# Tuning an antibody Fv against a PH domain-containing protein

The target, a PH domain-containing protein from Hyphomicrobiales (possibly just one domain): MSVRPGTERKVPEEQKMDLLERLGALHHALQLGATVEDTQAWMQALVAIRREVEADPASDRYDRETVDVMERKIAELVSEIVAGKAEPDFKPARTWVAALGAAVHRRRSAAAGNGGESGTKLN

The starting antibody Fv: VH: EVQLVQSGAEVKKPGASVKVSCKASGYTFTSYSMHWVRQAPGQGLEWIGYINPKDGGTTYRRKFQGRVTMTADTSTSTVYMELSSLRSEDTAVYYCARDNYRLGFLGVFAYWGQGTLVTVSS VL: DVQVTQSPSSLSASVGDRVTITCRSSQSLSYNFDVNFVSWYLHKPGKAPQLLIYEADDRASGVPDRFSGSGSGTDFTLTISSLQPEDFATYYCQQNNGLPVTFGQGTKVEIK

In silico complex, binder last:
């Protein structure tokens, strides 16, 4: 993304962009054919995502632990790409970006009063 | 070969506590979260929570918060689940189950303990 | 919390039949990525549950290819293409699209 000639990837309206939209964009970017140059945009997205999760007073331990795993899986993927692996394994990274999206979506649905039976408390 | 071996059946009175153990072998104990799932007679499966054995961090289902405590002993590769203030509806087979995702906790379980029957009766 | 509901609650079938079990989520699980956090388990009395399918359509290690999973959003399906004697059991779907992890009520598959 960040390396496309003469074009900056459309900057997510990060100041106004919702976290779920940011995660969707990252998930879409994590595809076979990505280059070493693409990985810098991913690392910038991760910084923004962590900041937003940590700044949200509704975020819980589950959200923070999910960010930790997502970052680790993306770092592992980056290492494969930098090493020139012919078929880097994108699946773990894509799985954990989706897992964070699920956690955020579920928490927002519960806050919107959709919880009939709410048997879960996250520590 | 991954194995999860649980402690034996327990009979308890209402108001008591029970502590079930789950000894793990065949993998790096601290690399996978351990979950607990129960099945009451004639009922489906009910998730209780999980522990990350590396740092002892836990997450519990809300209905068990305040009554359940999970701990891990890395020197013996054993996880414990203690349930207090037992009621008759806590009668169930309790399973430990290892998370499939290395370093994760998403709750996919290929490896289960054999189950521990806990009976709560007066 | 996300609830999942299975259909049917029970069925009778013969060896060799194609069996289809459905699982419906009370909320769309589509954050709309190509990853769906739904799993399927086989459970026999006196035994631990056995994982068959995870992430909606990935077969667990050692699971025969007659078992397949599909679906997205709110609707998911387990298919057994040709039922075998060892497949008579209760089947559970599970969603793990965030916490808590929840299971369907079960589908009992009985010999006809």

The site was largely helical. In the starting model, the heavy chain faced a charged stretch of the target, including Arg61, Glu65, Arg72 and Lys73, and a greasy patch around Tyr62 and Trp96. The light chain reached toward target His27, Arg94 and Ala98.

Antibody residues are labelled heavy or light and numbered sequentially along each chain. All structures and binding effects here were computed, not measured.

## 1. Heavy Y101D, light Y31A and P100E

Heavy Tyr101 grazed target Thr95 and Trp96, light Tyr31 rested against target Leu20, and light Pro100 had no lasting contact. With these mutations installed, the Fv was predicted to be a far inferior binder. No reliable pose emerged. Losing two aromatic rings while adding two acids may have been too disruptive.

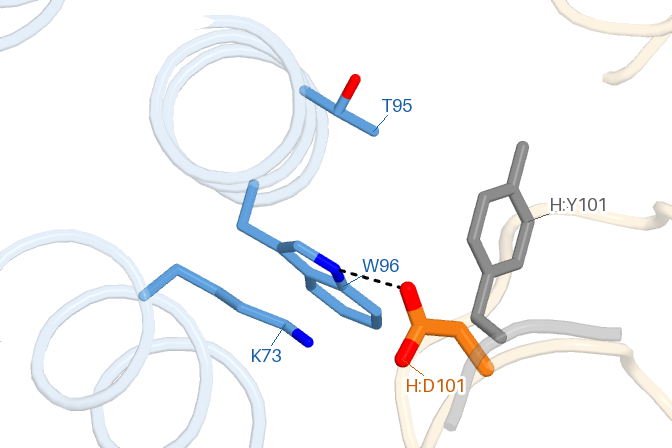
Heavy Y101D (old side chain gray, new orange) with target Lys73, Thr95 and Trp96 (blue). Dashes in these pictures mark polar contacts in a single prediction; the text counts only contacts that most of the models share.

## 2. Heavy Y101W and L106V, light D34Q

Heavy Tyr101 only brushed the target, while heavy Leu106 lay against target Trp96 and Ala99. Light Asp34 hydrogen-bonded to target His27 and formed a salt bridge with Arg94. With the mutations in place, the target was engaged far worse in the model, without a trustworthy pose. Neutral glutamine cannot keep that salt bridge, one possible cause among several.

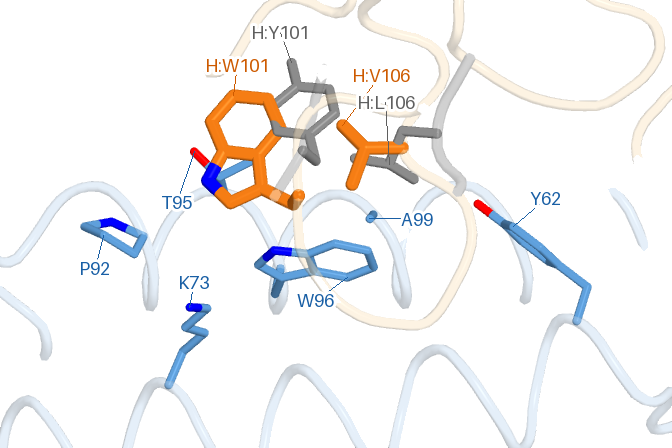
Heavy L106V and Y101W with target Tyr62, Thr95, Trp96 and Ala99.

## 3. Light F37M

Light Phe37 covered target Thr95, Ala98 and Ala99. This mutant's predicted binding was far weaker than the starting design's. The complex could not be placed with confidence, so no new contacts were available to explain why methionine fared so badly.

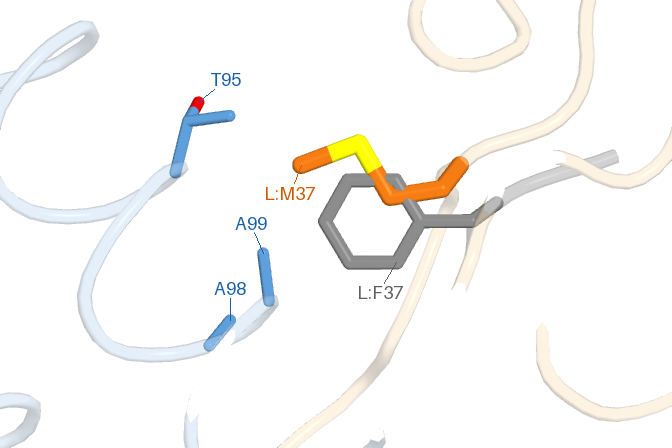
Light F37M with target Thr95, Ala98 and Ala99.

## 4. Heavy G57D, light G98W

Heavy Gly57 skimmed target Arg61, and light Gly98 skimmed target Tyr62 and Arg106. The computed verdict was much worsened binding, with no dependable pose. Glycine fits tight spaces and unusual backbone angles, so either replacement might have distorted its loop.

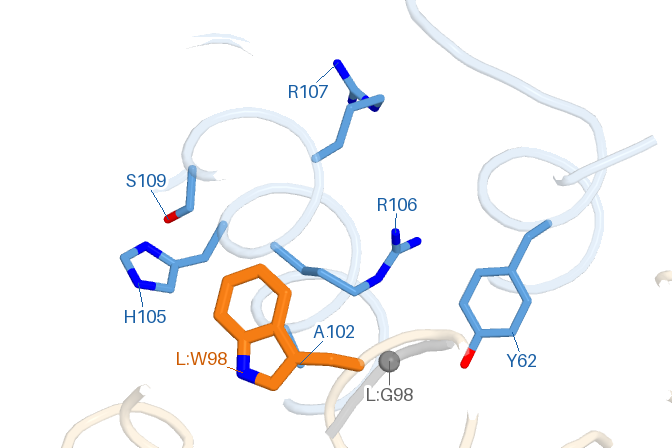
Light G98W, laid onto the earlier design's pose, with target Tyr62, His105 and Arg106.

## 5. Light L99T

Light Leu99 leaned on target Tyr62, and its backbone hydrogen-bonded to target Arg106. The outcome was a predicted loss of binding. Threonine kept the backbone bond but gave up Tyr62, and the pose shifted, breaking the salt bridge from heavy Arg102 to target Glu76. The longer, nonpolar leucine probably suited the aromatic ring better.

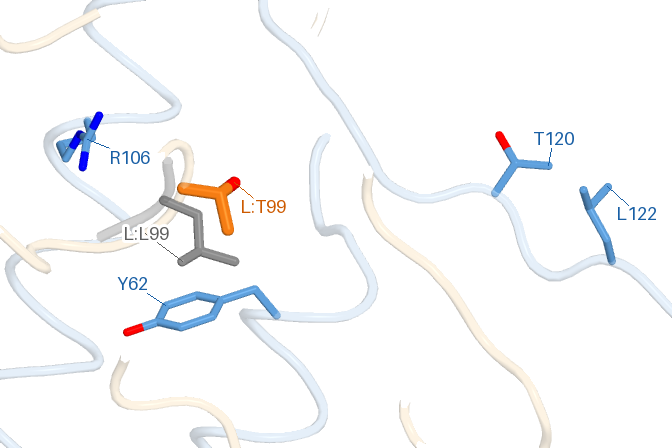
Light L99T with target Tyr62 and Arg106.

## 6. Light F37V

Here valine replaced the light Phe37 ring that lay over target Thr95, Ala98 and Ala99. The mutant was modelled as an equivalent binder, and the starting design was retained.

Valine made no steady contact, but the pose moved, adding hydrogen bonds from heavy Asn52 to target Glu65 and from the heavy Ser31 backbone to target Arg72. These may have offset the losses. Removing the ring therefore seemed insufficient to explain the methionine result.

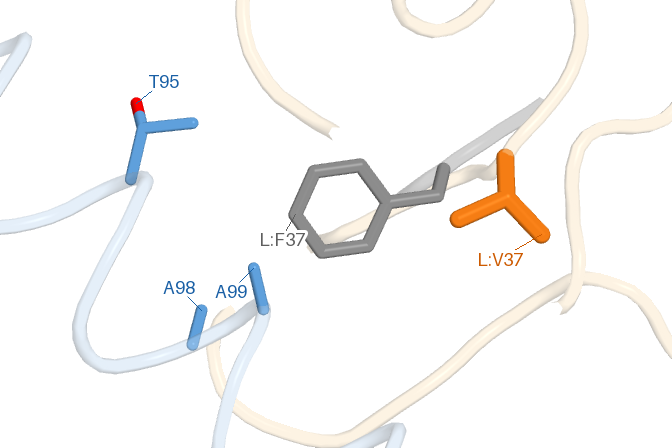
Light F37V with target Thr95, Ala98 and Ala99.

## 7. Light N32V, F33L and L99T

Light Asn32 had no stable partner, light Phe33 nestled against target Leu23, Gly24, His27 and Ala98, and light Leu99 met target Tyr62 and Arg106. With these mutations, predicted engagement was far worse, and no convincing pose appeared. L99T had been unfavorable alone, and the CDR-L1 changes probably added to the damage.

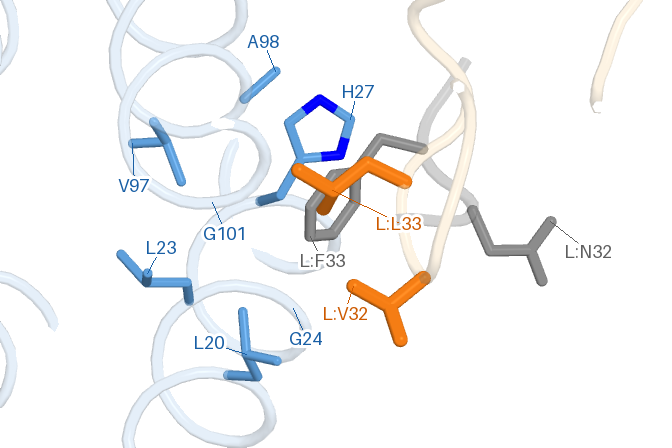
Light F33L and N32V with target Leu23, Gly24, His27 and Ala98.

## 8. Light Y31L and F33I

Light Tyr31 touched target Leu20, and light Phe33 covered the patch around target Gly24. This mutant's computed binding was far weaker than the start's, and its pose was uncertain. Both replacements were hydrophobic, suggesting that greasiness alone could not stand in for broad, flat rings.

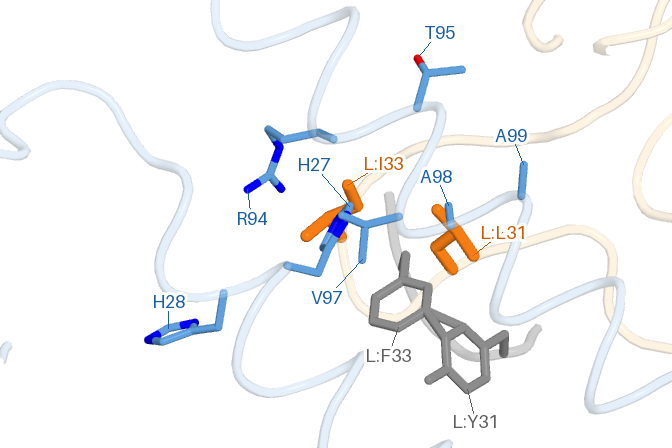
Light F33I and Y31L, laid onto the earlier design's pose, with target His27, Arg94 and Ala98.

## 9. Heavy S33A, L103E and F105P

Heavy Ser33 had no steady contact, heavy Leu103 lay along target Arg72, and heavy Phe105 spanned target Tyr62, Glu65, Thr66, Val69 and Trp96. The predicted verdict was improved binding, making this the best design so far.

Heavy Glu103 formed a salt bridge with target Arg72, heavy Pro105 kept target Tyr62 and Glu65, and heavy Ala33 stayed unengaged. Heavy Asn52 gained a hydrogen bond to target Glu65, while heavy Arg102 left both target Glu76 and the like-charged Lys73. Better charge matching or a proline-stiffened loop could have helped, but no mutation was isolated.

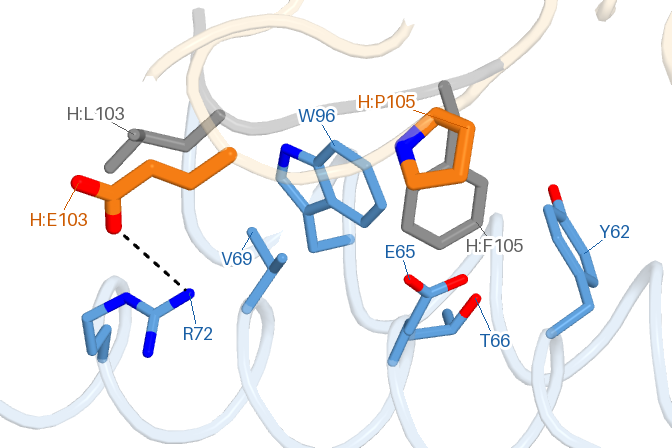
Heavy F105P and L103E with target Tyr62, Glu65, Arg72 and Trp96.

## 10. Light F33Y and G98F

In mutant 9, light Phe33 sat against target Leu23, Gly24, His27, Ala98 and Gly101, while light Gly98 grazed the surface around target Arg106. The outcome was a large predicted loss of binding.

Light Phe98 reached target Arg106, but light Val2 lost that contact, and light Tyr33 held none of the old patch. Its added hydroxyl may have fitted poorly there, though the bulk of light Phe98 could also have been responsible.

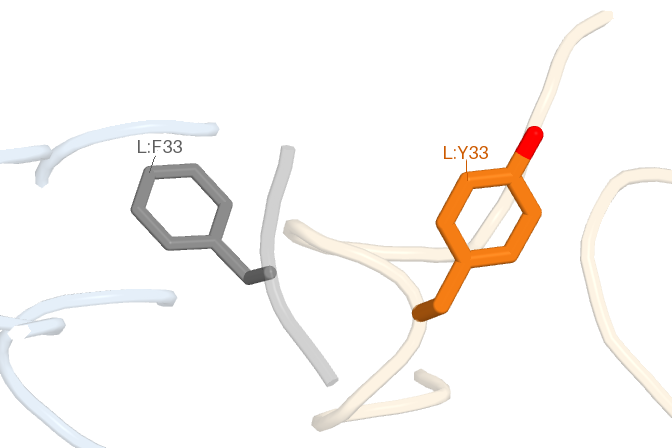
Light F33Y, with the old binder laid onto the new pose and no target residue near enough to draw.

## 11. Heavy G104L, light Q27L and N32D

Heavy Gly104 brushed target Val69 and Trp96, light Gln27 brushed target Arg106, Ser109 and Asn114, and light Asn32 had no regular partner. With these mutations installed, the Fv was predicted to be far inferior to mutant 9.

Light Leu27 settled against target Arg106, light Asp32 stayed unengaged, and heavy Leu104 only grazed target Trp96. Neighboring heavy Pro105 lost target Tyr62 and Glu65, hinting that replacing the glycine disturbed CDR-H3.

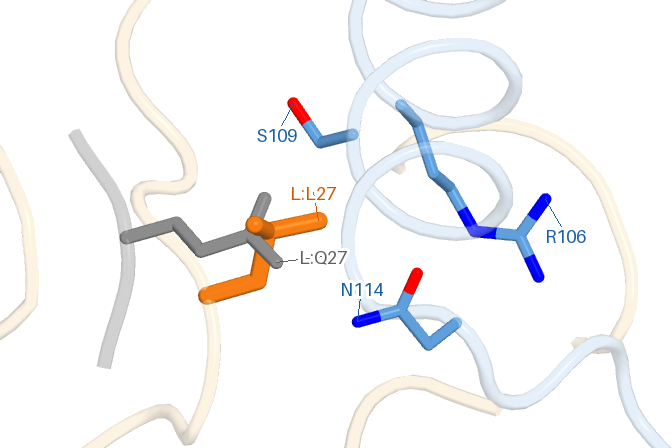
Light Q27L with target Arg106, Ser109 and Asn114.

## 12. Heavy N52D, light V35F

Heavy Asn52 hydrogen-bonded to target Glu65, and light Val35 touched target Ala98. With both mutations in place, modelled engagement was far worse than for mutant 9.

Heavy Asp52 gained a salt bridge to target Arg61 but sat near target Glu65, which lost its packing against heavy Tyr50. Light Phe35 covered target Thr95 and Ala98. Repulsion between the acids was a plausible cause, although the larger ring could not be excluded.

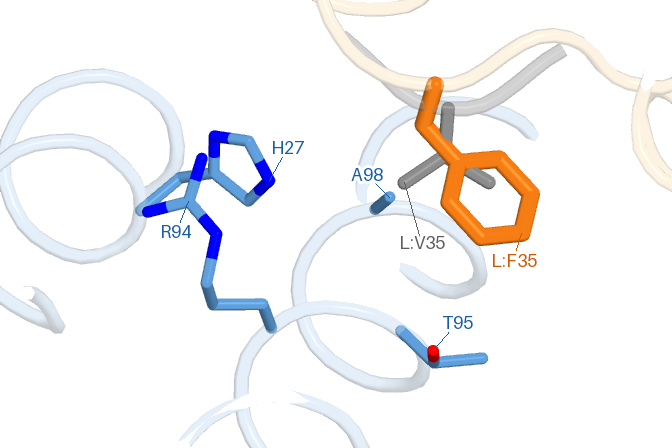
Light V35F with target His27, Arg94, Thr95 and Ala98.

## 13. Heavy A33S and R102E

Neither heavy Ala33 nor heavy Arg102 had a persistent target contact in mutant 9. The new mutant's predicted binding was stronger, and it became the best design so far.

Heavy Glu102 formed a salt bridge with target Lys73, and the restored heavy Ser33 hydrogen-bonded to target Glu65. The pose shifted, bringing heavy Tyr101 onto target Val69 and Trp96 while heavy Pro105 left target Tyr62 and Glu65. An acid likely suited this basic patch better than arginine, though the two mutations were not tested separately.

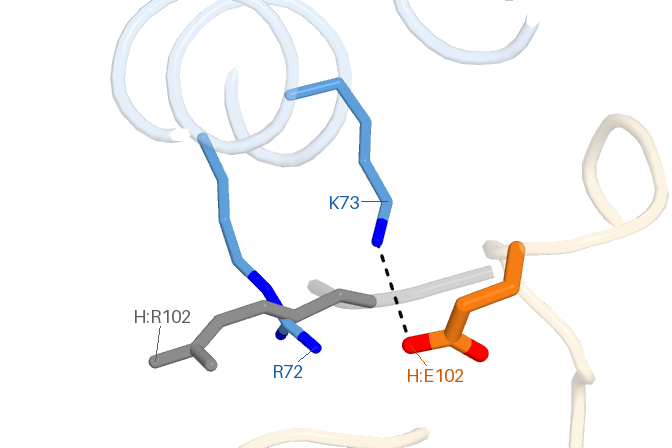
Heavy R102E, with the old binder laid onto the new pose, beside target Arg72 and Lys73.

## 14. Heavy E103L

In mutant 13, heavy Glu103 no longer held a steady target contact. The outcome of restoring leucine was a predicted gain in binding, and the mutation was carried forward.

Leucine found no partner either, and heavy Ser33 lost its bond to target Glu65, so the contacts did not explain the gain. Perhaps the loop benefited from shedding an unpaired acid beside heavy Glu102.

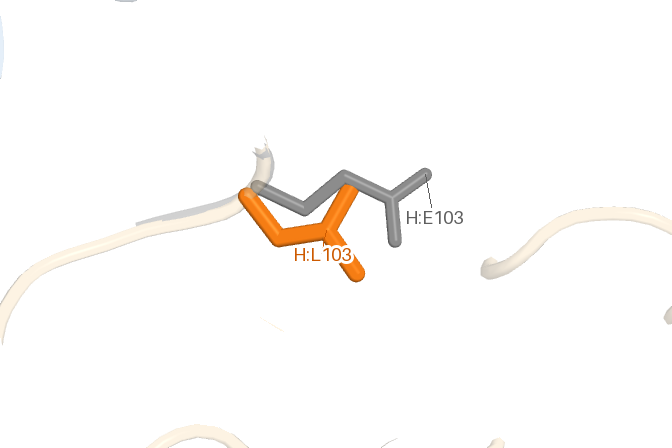
Heavy E103L, with no target residue near enough to draw.

## 15. Light V35L

Light Val35 rested on target Ala98. With leucine installed, the Fv was predicted to be equivalent to mutant 14, so valine stayed. Leucine reached target Ala99 as well, but the extra contact apparently added little.

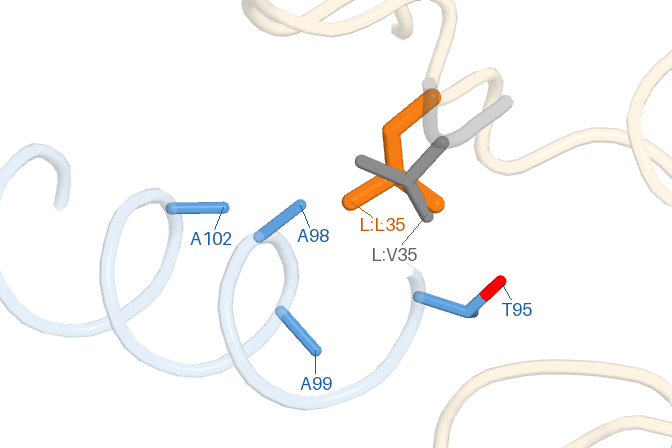
Light V35L with target Thr95, Ala98, Ala99 and Ala102.

## 16. Heavy L106P

Heavy Leu106 lay against target Tyr62 and Trp96. With proline in place, the target was predicted to be engaged about as well as by mutant 14, and leucine was retained. Proline kept both contacts, although heavy Pro105 lost target Thr95. Either nonpolar side chain seemed able to serve these aromatic rings.

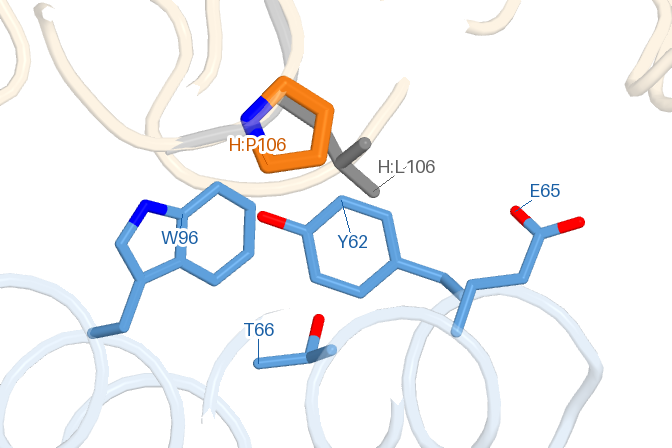
Heavy L106P with target Tyr62, Glu65, Thr66 and Trp96.

## What this target wants from a binder

The best design overall was mutant 14: VH: EVQLVQSGAEVKKPGASVKVSCKASGYTFTSYSMHWVRQAPGQGLEWIGYINPKDGGTTYRRKFQGRVTMTADTSTSTVYMELSSLRSEDTAVYYCARDNYELGPLGVFAYWGQGTLVTVSS VL: DVQVTQSPSSLSASVGDRVTITCRSSQSLSYNFDVNFVSWYLHKPGKAPQLLIYEADDRASGVPDRFSGSGSGTDFTLTISSLQPEDFATYYCQQNNGLPVTFGQGTKVEIK

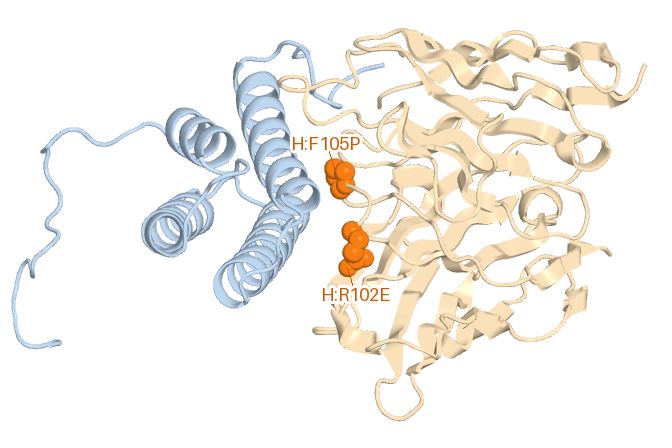
The final complex, with the target pale blue, the binder pale orange and side chains that differ from the start as orange spheres.

This design was predicted to bind far better than the start, yet differed only by heavy R102E and F105P.

In CDR-H3, the predictions favored an acid at heavy 102, facing target Arg72 and Lys73, with leucine preferred over a second acid at heavy 103. Heavy Tyr101, Pro105 and Leu106 supplied aromatic and nonpolar cover around target Tyr62, Val69, Trp96 and Ala99. Neutral hydrogen-bond donors, heavy Tyr50 and Asn52, served target Glu65, while heavy Asp55 paired with target Arg61.

The favored light chain kept acids, Asp34 and Asp58, opposite target Arg94 and Lys91 respectively. It also placed aromatic light Tyr31 along the helix around target Gly101, and hydrophobic light Leu99 on target Tyr62.

The predictions argued most directly against light F37M and L99T. Mutants that replaced loop glycines, altered light Tyr31 or Phe33, or put an acid at heavy 52 also fared badly, but each carried several mutations, so those warnings are less certain.